The target is a DUF1828 domain-containing protein from Neobacillus. Its binding site spans several β-strands, their adjoining loops and a helical face carrying both acidic and basic side chains. The binder is an antibody Fv. All structures and binding outcomes described here are computed, and none has been measured.

Target sequence: MKLKYQYDKEILTISEKQSESDIEITILFRNEESAKHLEAIRIFFDENDIYTDAIFNTYTDNSHQVIVRKDYYIDFILQLFKQTLLKSITWE

Starting design: VH: EVQLQQSGAELVRPGSSVKISCKGSGYTFTSLEINWVKQRPGQGLEWIGQIFAGSGSTNYNGKFKGKATLTADKSSSTAYMQLSSLTSEDSAVYFCASRRMGDSDRLRFWGQGTSVTVSS VL: DIVLTQSPASLTVSLGQRATISCRASESVYLFSRNYLHWYQQKPGQPPKLLIYRASTLESGIPARFSGSGSRTDFTLTINPVEADDVATYYCQQNKVVPWTFGGGTKLEIK

Backbone model:
């Protein structure tokens, strides 16, 4: 079973790089209004003692790096969906 | 809480390399982001780069690309920085400092520093 | 890169007085709803110690006589009242964007 998601590429692009224990997620927003939804996700992870294993960085090209432990990957994807940054999530 | 213990002082010759270490304890090492900071007298603090201990992914300050190489060894809970082609400009105290996952807005935890002296 | 300029480079104050240290960023360090500007204290032979994060939030265990203010490009660290233990160099630091940068430092002395 693999988690699949869809998003509007005119609003953002998402890429993933998997490592041994973590998933590095890079998000590039085409507009700043949509980018502020990532703030809500960062706050959720920074202030949630149960689901807190992520690190956030921002780059000069306005790309955003999120490194999340594999155990919390689905939680992060669900937060993207909750913030309306994803159109759909499915299992395949 | 996170504790960072650095290796001891180094006296080295120009043109050589040195590798200094930063051992993390008191927290899951693979949940740490280890940052390296240079301090020369009179020049203040410079951010060298960072490594995510779990993934091994690195980001470097462009000023230090080719000078510094960051690695991490999960089995020993130790991050390393290698400095190559040493010159007198590399004489400094080098700190490791960390953020942890879930608390990523500041550098709370600092090692004691490692002095590197490049002398002919 | 975001350049952080601190002023003054050094200052001398009397015990019990107010010390004010300025940090100005070449670009805004405000991202969404937060200022990613932090203040550190460093004593000789010691690593930096975090005092204030996100411009104005006091780190756990730091005395309330330390406070921070400002937004976007202009920030102030205030020590009031100054105590003997406060003799140190103070640095601002931004982590809004990689590469992260520090201010040049402000040396505080007691007369």
């Amino acid at each position: 079973m693999k988690l699949k998601y869809q998003y509007d590429k005119e609003i953002l692009t998402i890429s993933e790089k998997q490592s041994e224990s973590d998933i590095e997620i890079t998000i590039l927003f085409r507009n700043e209004e949509s980018a502020k939804h990532l703030e809500a996700i960062r706050i959720f992870f920074d202030e949630n003692d149960i689901y807190t294993d992520a690190i956030f960085n921002t780059y000069t090209d306005n790309s955003h790096q999120v490194i999340v432990r594999k155990d919390y990957y689905i939680d992060f994807i669900l937060q993207l969906f909750k913030q309306t940054l994803l159109k759909s999530i499915t299992w395949e | 809480e996170v504790q960072l213990q650095q290796s001891g002082a180094e006296l080295v010759r120009p043109g050589s390399s040195v590798k200094i270490s930063c051992k993390g304890s008191g927290y899951t090492f693979t949940s740490l982001e280890i940052n390296w900071v240079k301090q020369r007298p009179g020049q203040g603090l410079e951010w060298i780069g960072q490594i995510f201990a779990g993934s091994g992914s690195t980001n470097y300050n462009g000023k230090f690309k080719g000078k510094a190489t960051l690695t991490a060894d999960k089995s020993s809970s130790t991050a390393y920085m290698q400095l190559s082609s040493l010159t007198s400009e590399d004489s400094a105290v080098y700190f490791c400092a960390s953020r942890r996952m879930g608390d990523s807005d500041r550098l709370r935890f600092w090692g004691q520093g490692t002095s590197v002296t490049v002398s002919s | 890169d975001i350049v952080l300029t601190q002023s003054p480079a050094s200052l001398t104050v009397s015990l019990g007085q107010r010390a004010t240290i300025s940090c100005r960023a070449s670009e805004s360090v405000y991202l969404f709803s937060r200022n990613y500007l932090h203040w550190y204290q460093q004593k000789p032979g010691q690593p930096p110690k975090l005092l204030i994060y996100r411009a104005s939030t006091l780190e756990s265990g730091i005395p309330a006589r330390f406070s921070g203010s400002g937004s976007r490009t202009d920030f102030t660290l205030t020590i009031n009242p100054v105590e003997a233990d406060d003799v140190a160099t103070y640095y601002c630091q931004q982590n809004k964007v990689v590469p992260w940068t520090f201010g040049g430092g402000t040396k505080l002395e007691i007369k």

Binder residues are marked HC (heavy chain) or LC (light chain), and unmarked residues belong to the target. Numbering runs sequentially along each chain and follows no antibody scheme.

In the starting model, HC Phe52 and HC Met101 rest on the hydrophobic strand residues Ile55 and Ile67, while HC Arg99 hydrogen bonds to Asn57 and the backbone of Phe56. CDR-L1 faces the helix around Glu39, Arg42 and Asp46, and CDR-L3 lies along Thr58, Tyr59 and Thr60. Each trial is made from, and compared with, the baseline, meaning the best design so far.

Trial 1 mutates HC Gly54 to His in CDR-H2, and the design ranks worse. The glycine only grazes Ser19 and Asp22, and the mutant cannot be placed reliably on the target. An imidazole ring may be too bulky here, or the loop may need glycine's flexibility.

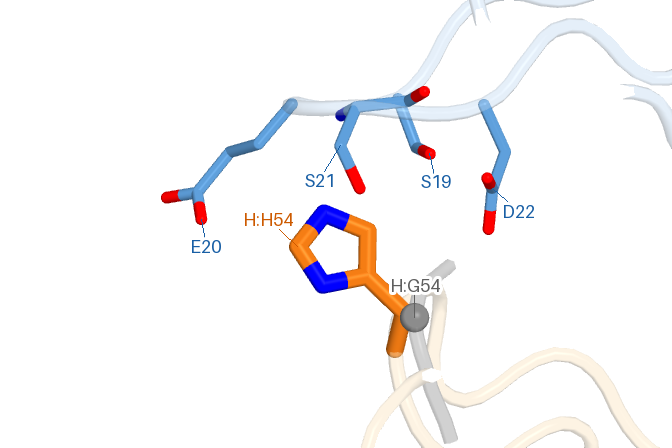
HC Gly54 to His near Ser19, Glu20, Ser21 and Asp22, with old side chains in gray, new ones in orange and target residues in blue. In every panel, a dashed line is a polar contact in that particular model; the description keeps to bonds found in a majority of the models.

Trial 2 combines HC Phe52 to Leu in CDR-H2 with HC Arg99 to Val in CDR-H3. Computed binding goes down sharply, and no dependable pose emerges. Leucine offers less surface than the ring that covers Ile55, Gln65 and Ile67, and valine cannot reproduce the arginine's hydrogen bonds to Phe56 and Asn57. Either loss could contribute.

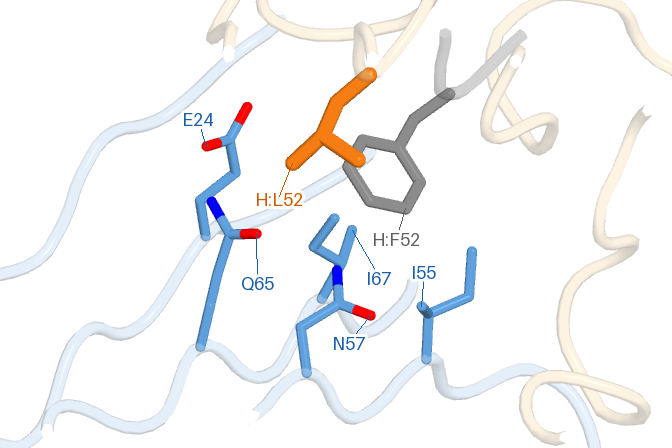
HC Phe52 to Leu, with Glu24, Ile55, Asn57, Gln65 and Ile67.

In trial 3, HC Ser31 to Asp in CDR-H1 together with HC Phe52 to Ile is predicted to be neutral. The serine's hydrogen bond to Arg69 gives way to a carboxylate near the similarly charged Asp22, and isoleucine retains only the ring's contact with Ile67. New packing elsewhere, including HC Met101 against Arg69 and LC Phe32 against Leu38, may compensate.

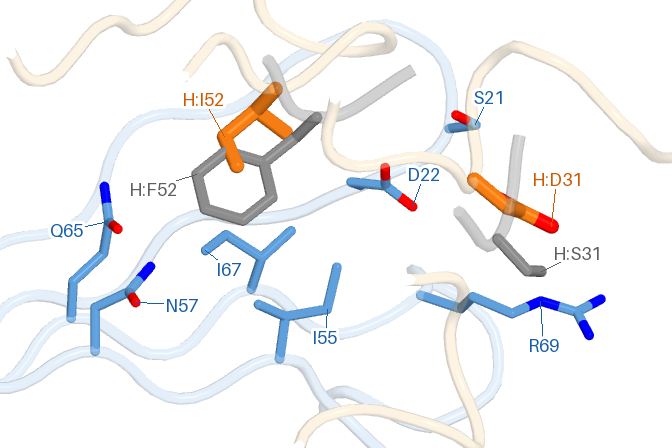
HC Ser31 to Asp and HC Phe52 to Ile, with Asp22, Ile55, Gln65, Ile67 and Arg69.

Trial 4, LC Arg34 to Ile in CDR-L1, scores about level with the baseline. The arginine forms a salt bridge with Asp46 but also sits near the positive Arg42, whereas isoleucine leans on Ile43. LC Arg54 takes up the pairing with Asp46, which may explain why the charge is dispensable.

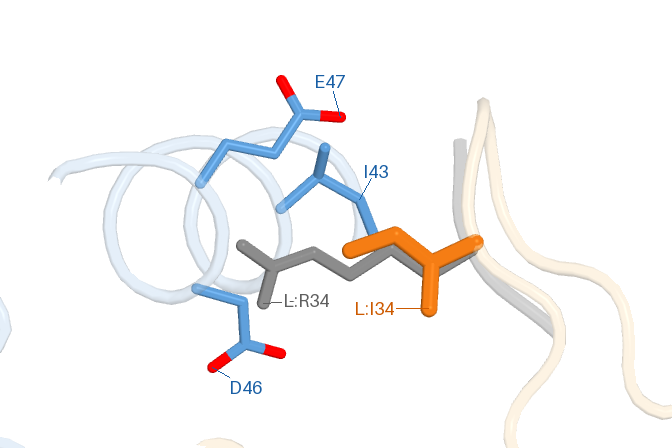
LC Arg34 to Ile near Ile43, Asp46 and Glu47, with the old binder superimposed on the new pose.

Trial 5 changes HC Thr30 to Asn in CDR-H1, leaving the ranking essentially unchanged. Threonine brushes Asp22, and asparagine is similarly peripheral beside Ser21 and Asp22. The hydrogen bond from HC Ser31 to Arg69 disappears without evident cost.

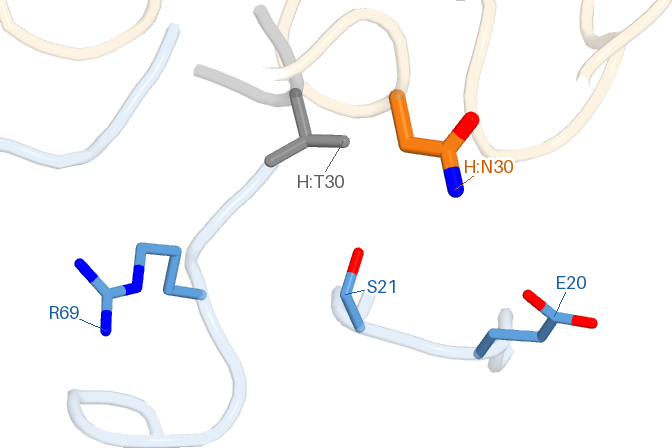
HC Thr30 to Asn, with Glu20, Ser21 and Arg69.

With LC Val97 to Gln in CDR-L3, computed binding holds steady in trial 6. Valine contacts both Tyr59 and Thr60, while the more polar glutamine keeps only Thr60, a reduction the model tolerates.

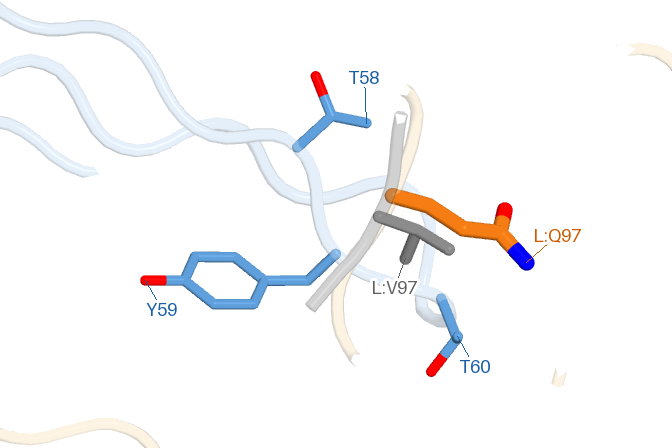
LC Val97 to Gln beside Thr58, Tyr59 and Thr60.

Trial 7, HC Arg99 to Lys, scores far below the baseline. The charge is conserved, yet the complex no longer has a trustworthy pose. This suggests that the position depends on arginine's reach and its guanidinium group, which can donate hydrogen bonds to Asn57 and the Phe56 backbone at once.

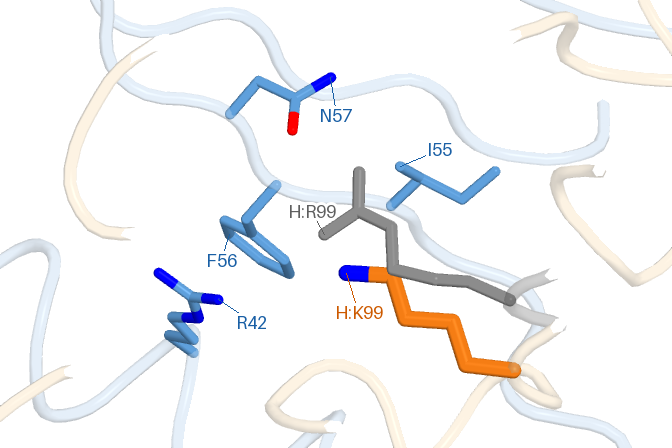
HC Arg99 to Lys, with Arg42, Ile55, Phe56 and Asn57.

Trial 8 pairs HC Glu33 to Gln in CDR-H1 with LC Ser33 to Asp in CDR-L1 and ranks about the same. The glutamate's packing against Ile55 fades to a light touch. The serine's hydrogen bond to Glu39 is lost, and aspartate, a poor partner for another acid, finds no lasting contact. Neither original interaction appears essential.

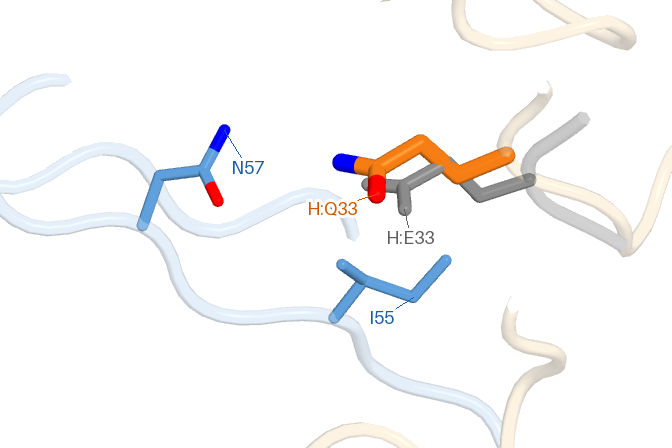
HC Glu33 to Gln beside Ile55 and Asn57.

Trial 9 introduces HC Gln50 to Lys in CDR-H2 and LC Val97 to Ile, and the modelled interface improves. Where glutamine hydrogen bonds to Asn57, lysine bonds to Tyr59 and lies against it, as suits a long aliphatic chain with a polar tip. The larger isoleucine keeps Tyr59 and Thr60 and also reaches Thr58. Elsewhere, HC Ser55 engages Lys17, HC Ser31 switches from Arg69 to Asp22, and HC Arg99 loses both its proximity to Arg42 and its bond to Phe56. Neither mutation can be credited alone, and both enter the baseline.

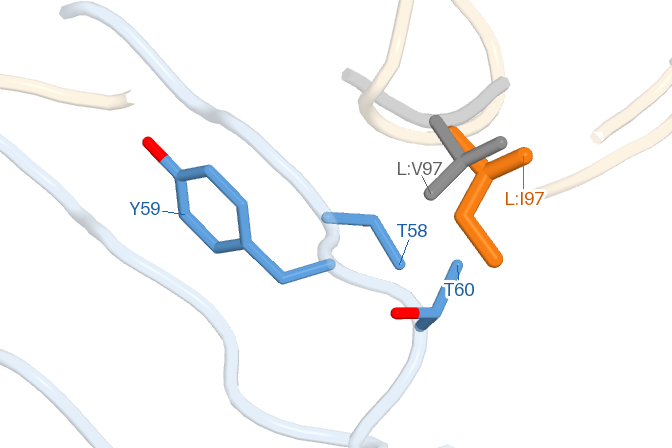
LC Val97 to Ile beside Thr58, Tyr59 and Thr60.

In trial 10, HC Ser57 to Asn in CDR-H2 and LC Trp100 to Leu in CDR-L3 are jointly predicted to be neutral. Serine hydrogen bonds to Lys17 and Glu24, and asparagine preserves the Glu24 bond. Leucine makes no persistent contact, but the tryptophan only skims Asn57, so there is probably little to lose.

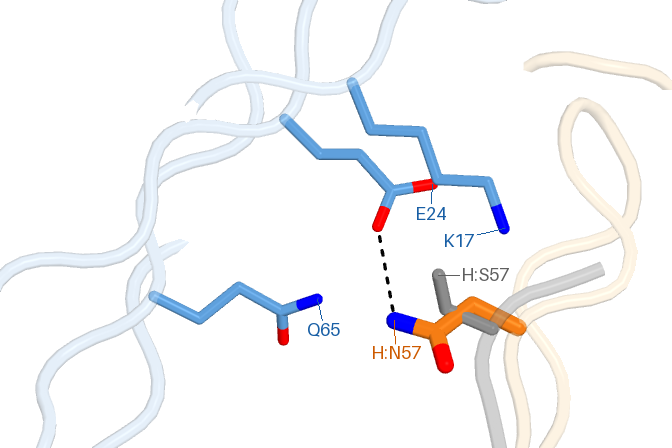
HC Ser57 to Asn, with Lys17, Glu24 and Gln65.

Trial 11 makes HC Ser31 to Thr and, in CDR-H2, HC Ser55 to Pro. The modelled interface deteriorates. In the baseline, HC Ser31 hydrogen bonds to Ser21 and Asp22, while HC Ser55 bonds to Glu24 and, through its backbone, to Lys17. Both replacements make only glancing contacts, and proline has neither a hydroxyl nor a backbone NH. The lost bonds are a plausible cause, though the two effects cannot be separated.

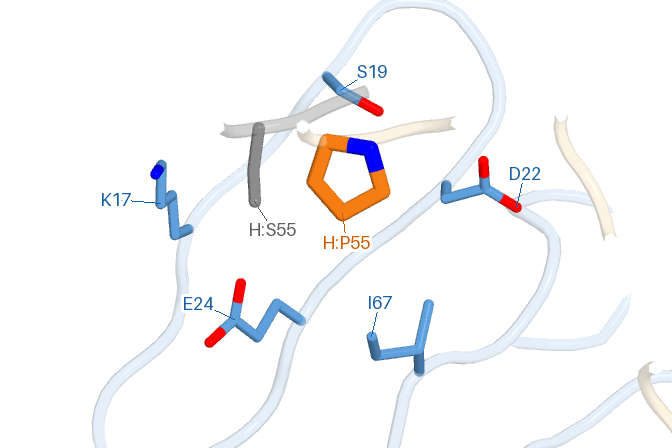
HC Ser55 to Pro, with Lys17, Ser19, Asp22, Glu24 and Ile67.

Trial 12 mutates LC Tyr36 to Arg in CDR-L1, and computed binding goes up by a large margin. The tyrosine's hydrogen bond to Arg42 is replaced by a salt bridge to Asp46, which LC Arg34 relinquishes. This pairing apparently outweighs repulsion from the nearby Arg42. LC Phe32 also gains contact with His64 and HC Ser104 bonds to the Phe56 backbone, although LC Leu31 and LC Ile97 no longer pack against Thr58. The mutation joins the baseline.

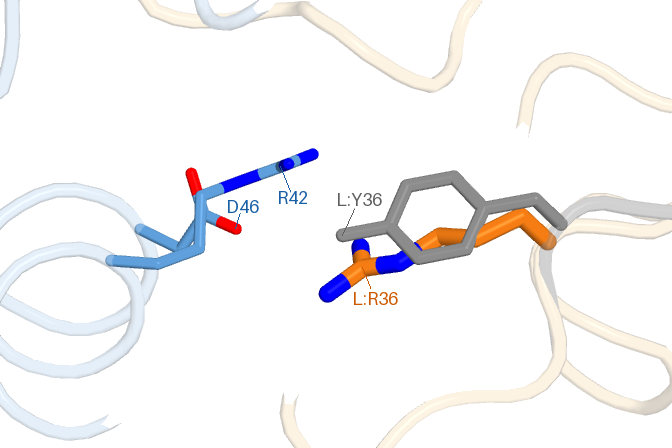
LC Tyr36 to Arg beside Arg42 and Asp46.

Trial 13, HC Met101 to Arg in CDR-H3, ranks on a par with the baseline. Methionine spreads across Asp22, Asp53, Ala54, Ile55, Ile67 and Val68. Arginine gives up the last two and approaches the positive Arg69, but adds a salt bridge to Asp22, so gains and losses seem to cancel.

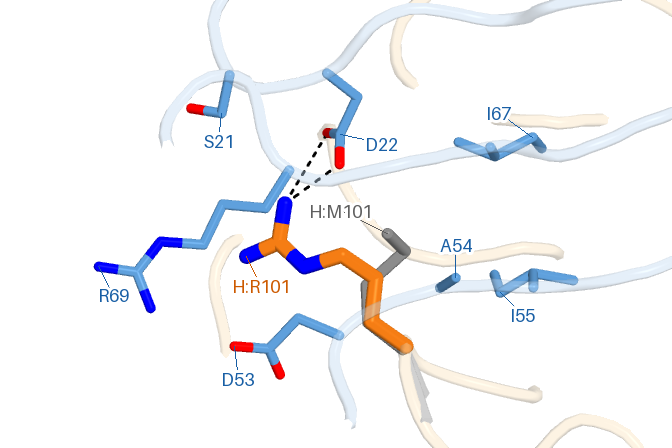
HC Met101 to Arg, with Asp22, Asp53, Ala54, Ile55, Ile67 and Arg69.

Trial 14 couples HC Ser31 to Leu with HC Met101 to Arg and scores below the baseline. Leucine cannot keep the serine's hydrogen bond to Asp22. Arginine pairs with Asp22 and Asp53 but covers less hydrophobic surface than methionine. HC Ser55 also leaves Lys17, and LC Arg36 loses its bridge to Asp46. Since HC Arg101 alone is neutral, the leucine or the combination is the likely cause.

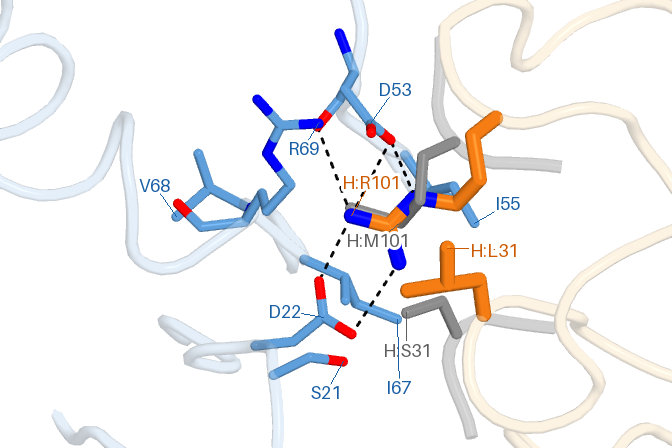
HC Met101 to Arg and HC Ser31 to Leu, with Ser21, Asp22, Asp53, Ile55 and Ile67.

In trial 15, HC Met101 to Arg with LC Val98 to Ile in CDR-L3 is predicted to be deleterious. Arginine again bridges to Asp22 near Arg69, now without the methionine's packing on Ile55, Ile67 and Val68. Isoleucine preserves the valine's backbone bond to Thr58 and contact with Tyr59, and adds Asn57. Comparison with trial 13 implicates the isoleucine or the pairing, although the isoleucine's own contacts do not explain the decline.

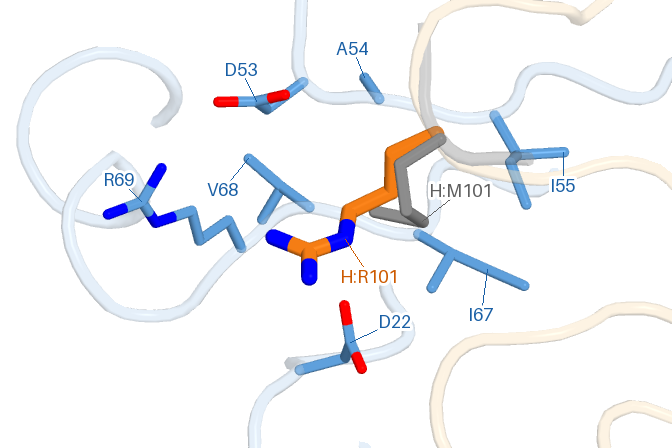
HC Met101 to Arg, with Asp22, Asp53, Ala54, Ile55, Val68 and Arg69.

The best design is that of trial 12, carrying HC Gln50 to Lys, LC Val97 to Ile and LC Tyr36 to Arg. It ranks far better than the starting design, and its interface is predicted with confidence.

Final design: VH: EVQLQQSGAELVRPGSSVKISCKGSGYTFTSLEINWVKQRPGQGLEWIGKIFAGSGSTNYNGKFKGKATLTADKSSSTAYMQLSSLTSEDSAVYFCASRRMGDSDRLRFWGQGTSVTVSS VL: DIVLTQSPASLTVSLGQRATISCRASESVYLFSRNRLHWYQQKPGQPPKLLIYRASTLESGIPARFSGSGSRTDFTLTINPVEADDVATYYCQQNKIVPWTFGGGTKLEIK

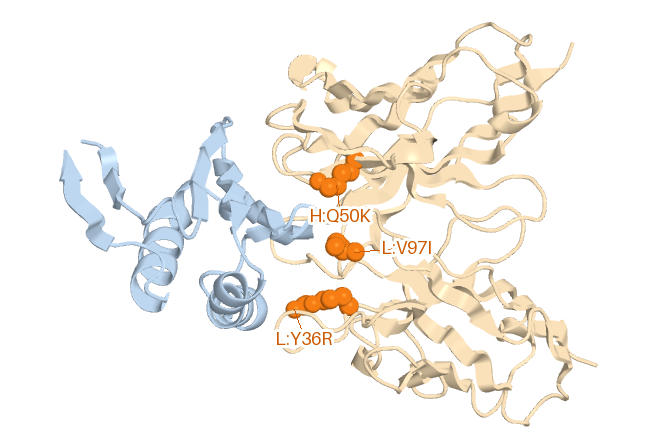
The final complex, with the target in pale blue, the binder in pale orange and side chains that differ from the start as orange spheres.

The predictions favor a binder that meets the acidic part of the helix with positive charge, above all LC Arg36 at Asp46, accompanied by LC Arg54 at the same residue and LC Arg34 at Glu47. On the strands, they favor arginine specifically at HC 99, bonded to Asn57, and the pair of HC Lys50 and hydrophobic LC Ile97 around Tyr59. HC Phe52 and HC Met101 cover the patch at Ile55 and Ile67, while backbone hydrogen bonds join HC Gly102 to Ala54 and LC Val98 to Thr58. Small polar side chains at HC 31, 55 and 57 suit the charged edge formed by Lys17, Asp22 and Glu24.

The models argue against replacing HC Arg99, even with lysine, and against histidine in place of HC Gly54. With less certainty, because the evidence comes from paired mutations, they also disfavor giving up the serine hydrogen bonds from HC 31 and HC 55 to that charged edge, and combining HC Arg101 with either HC Leu31 or LC Ile98.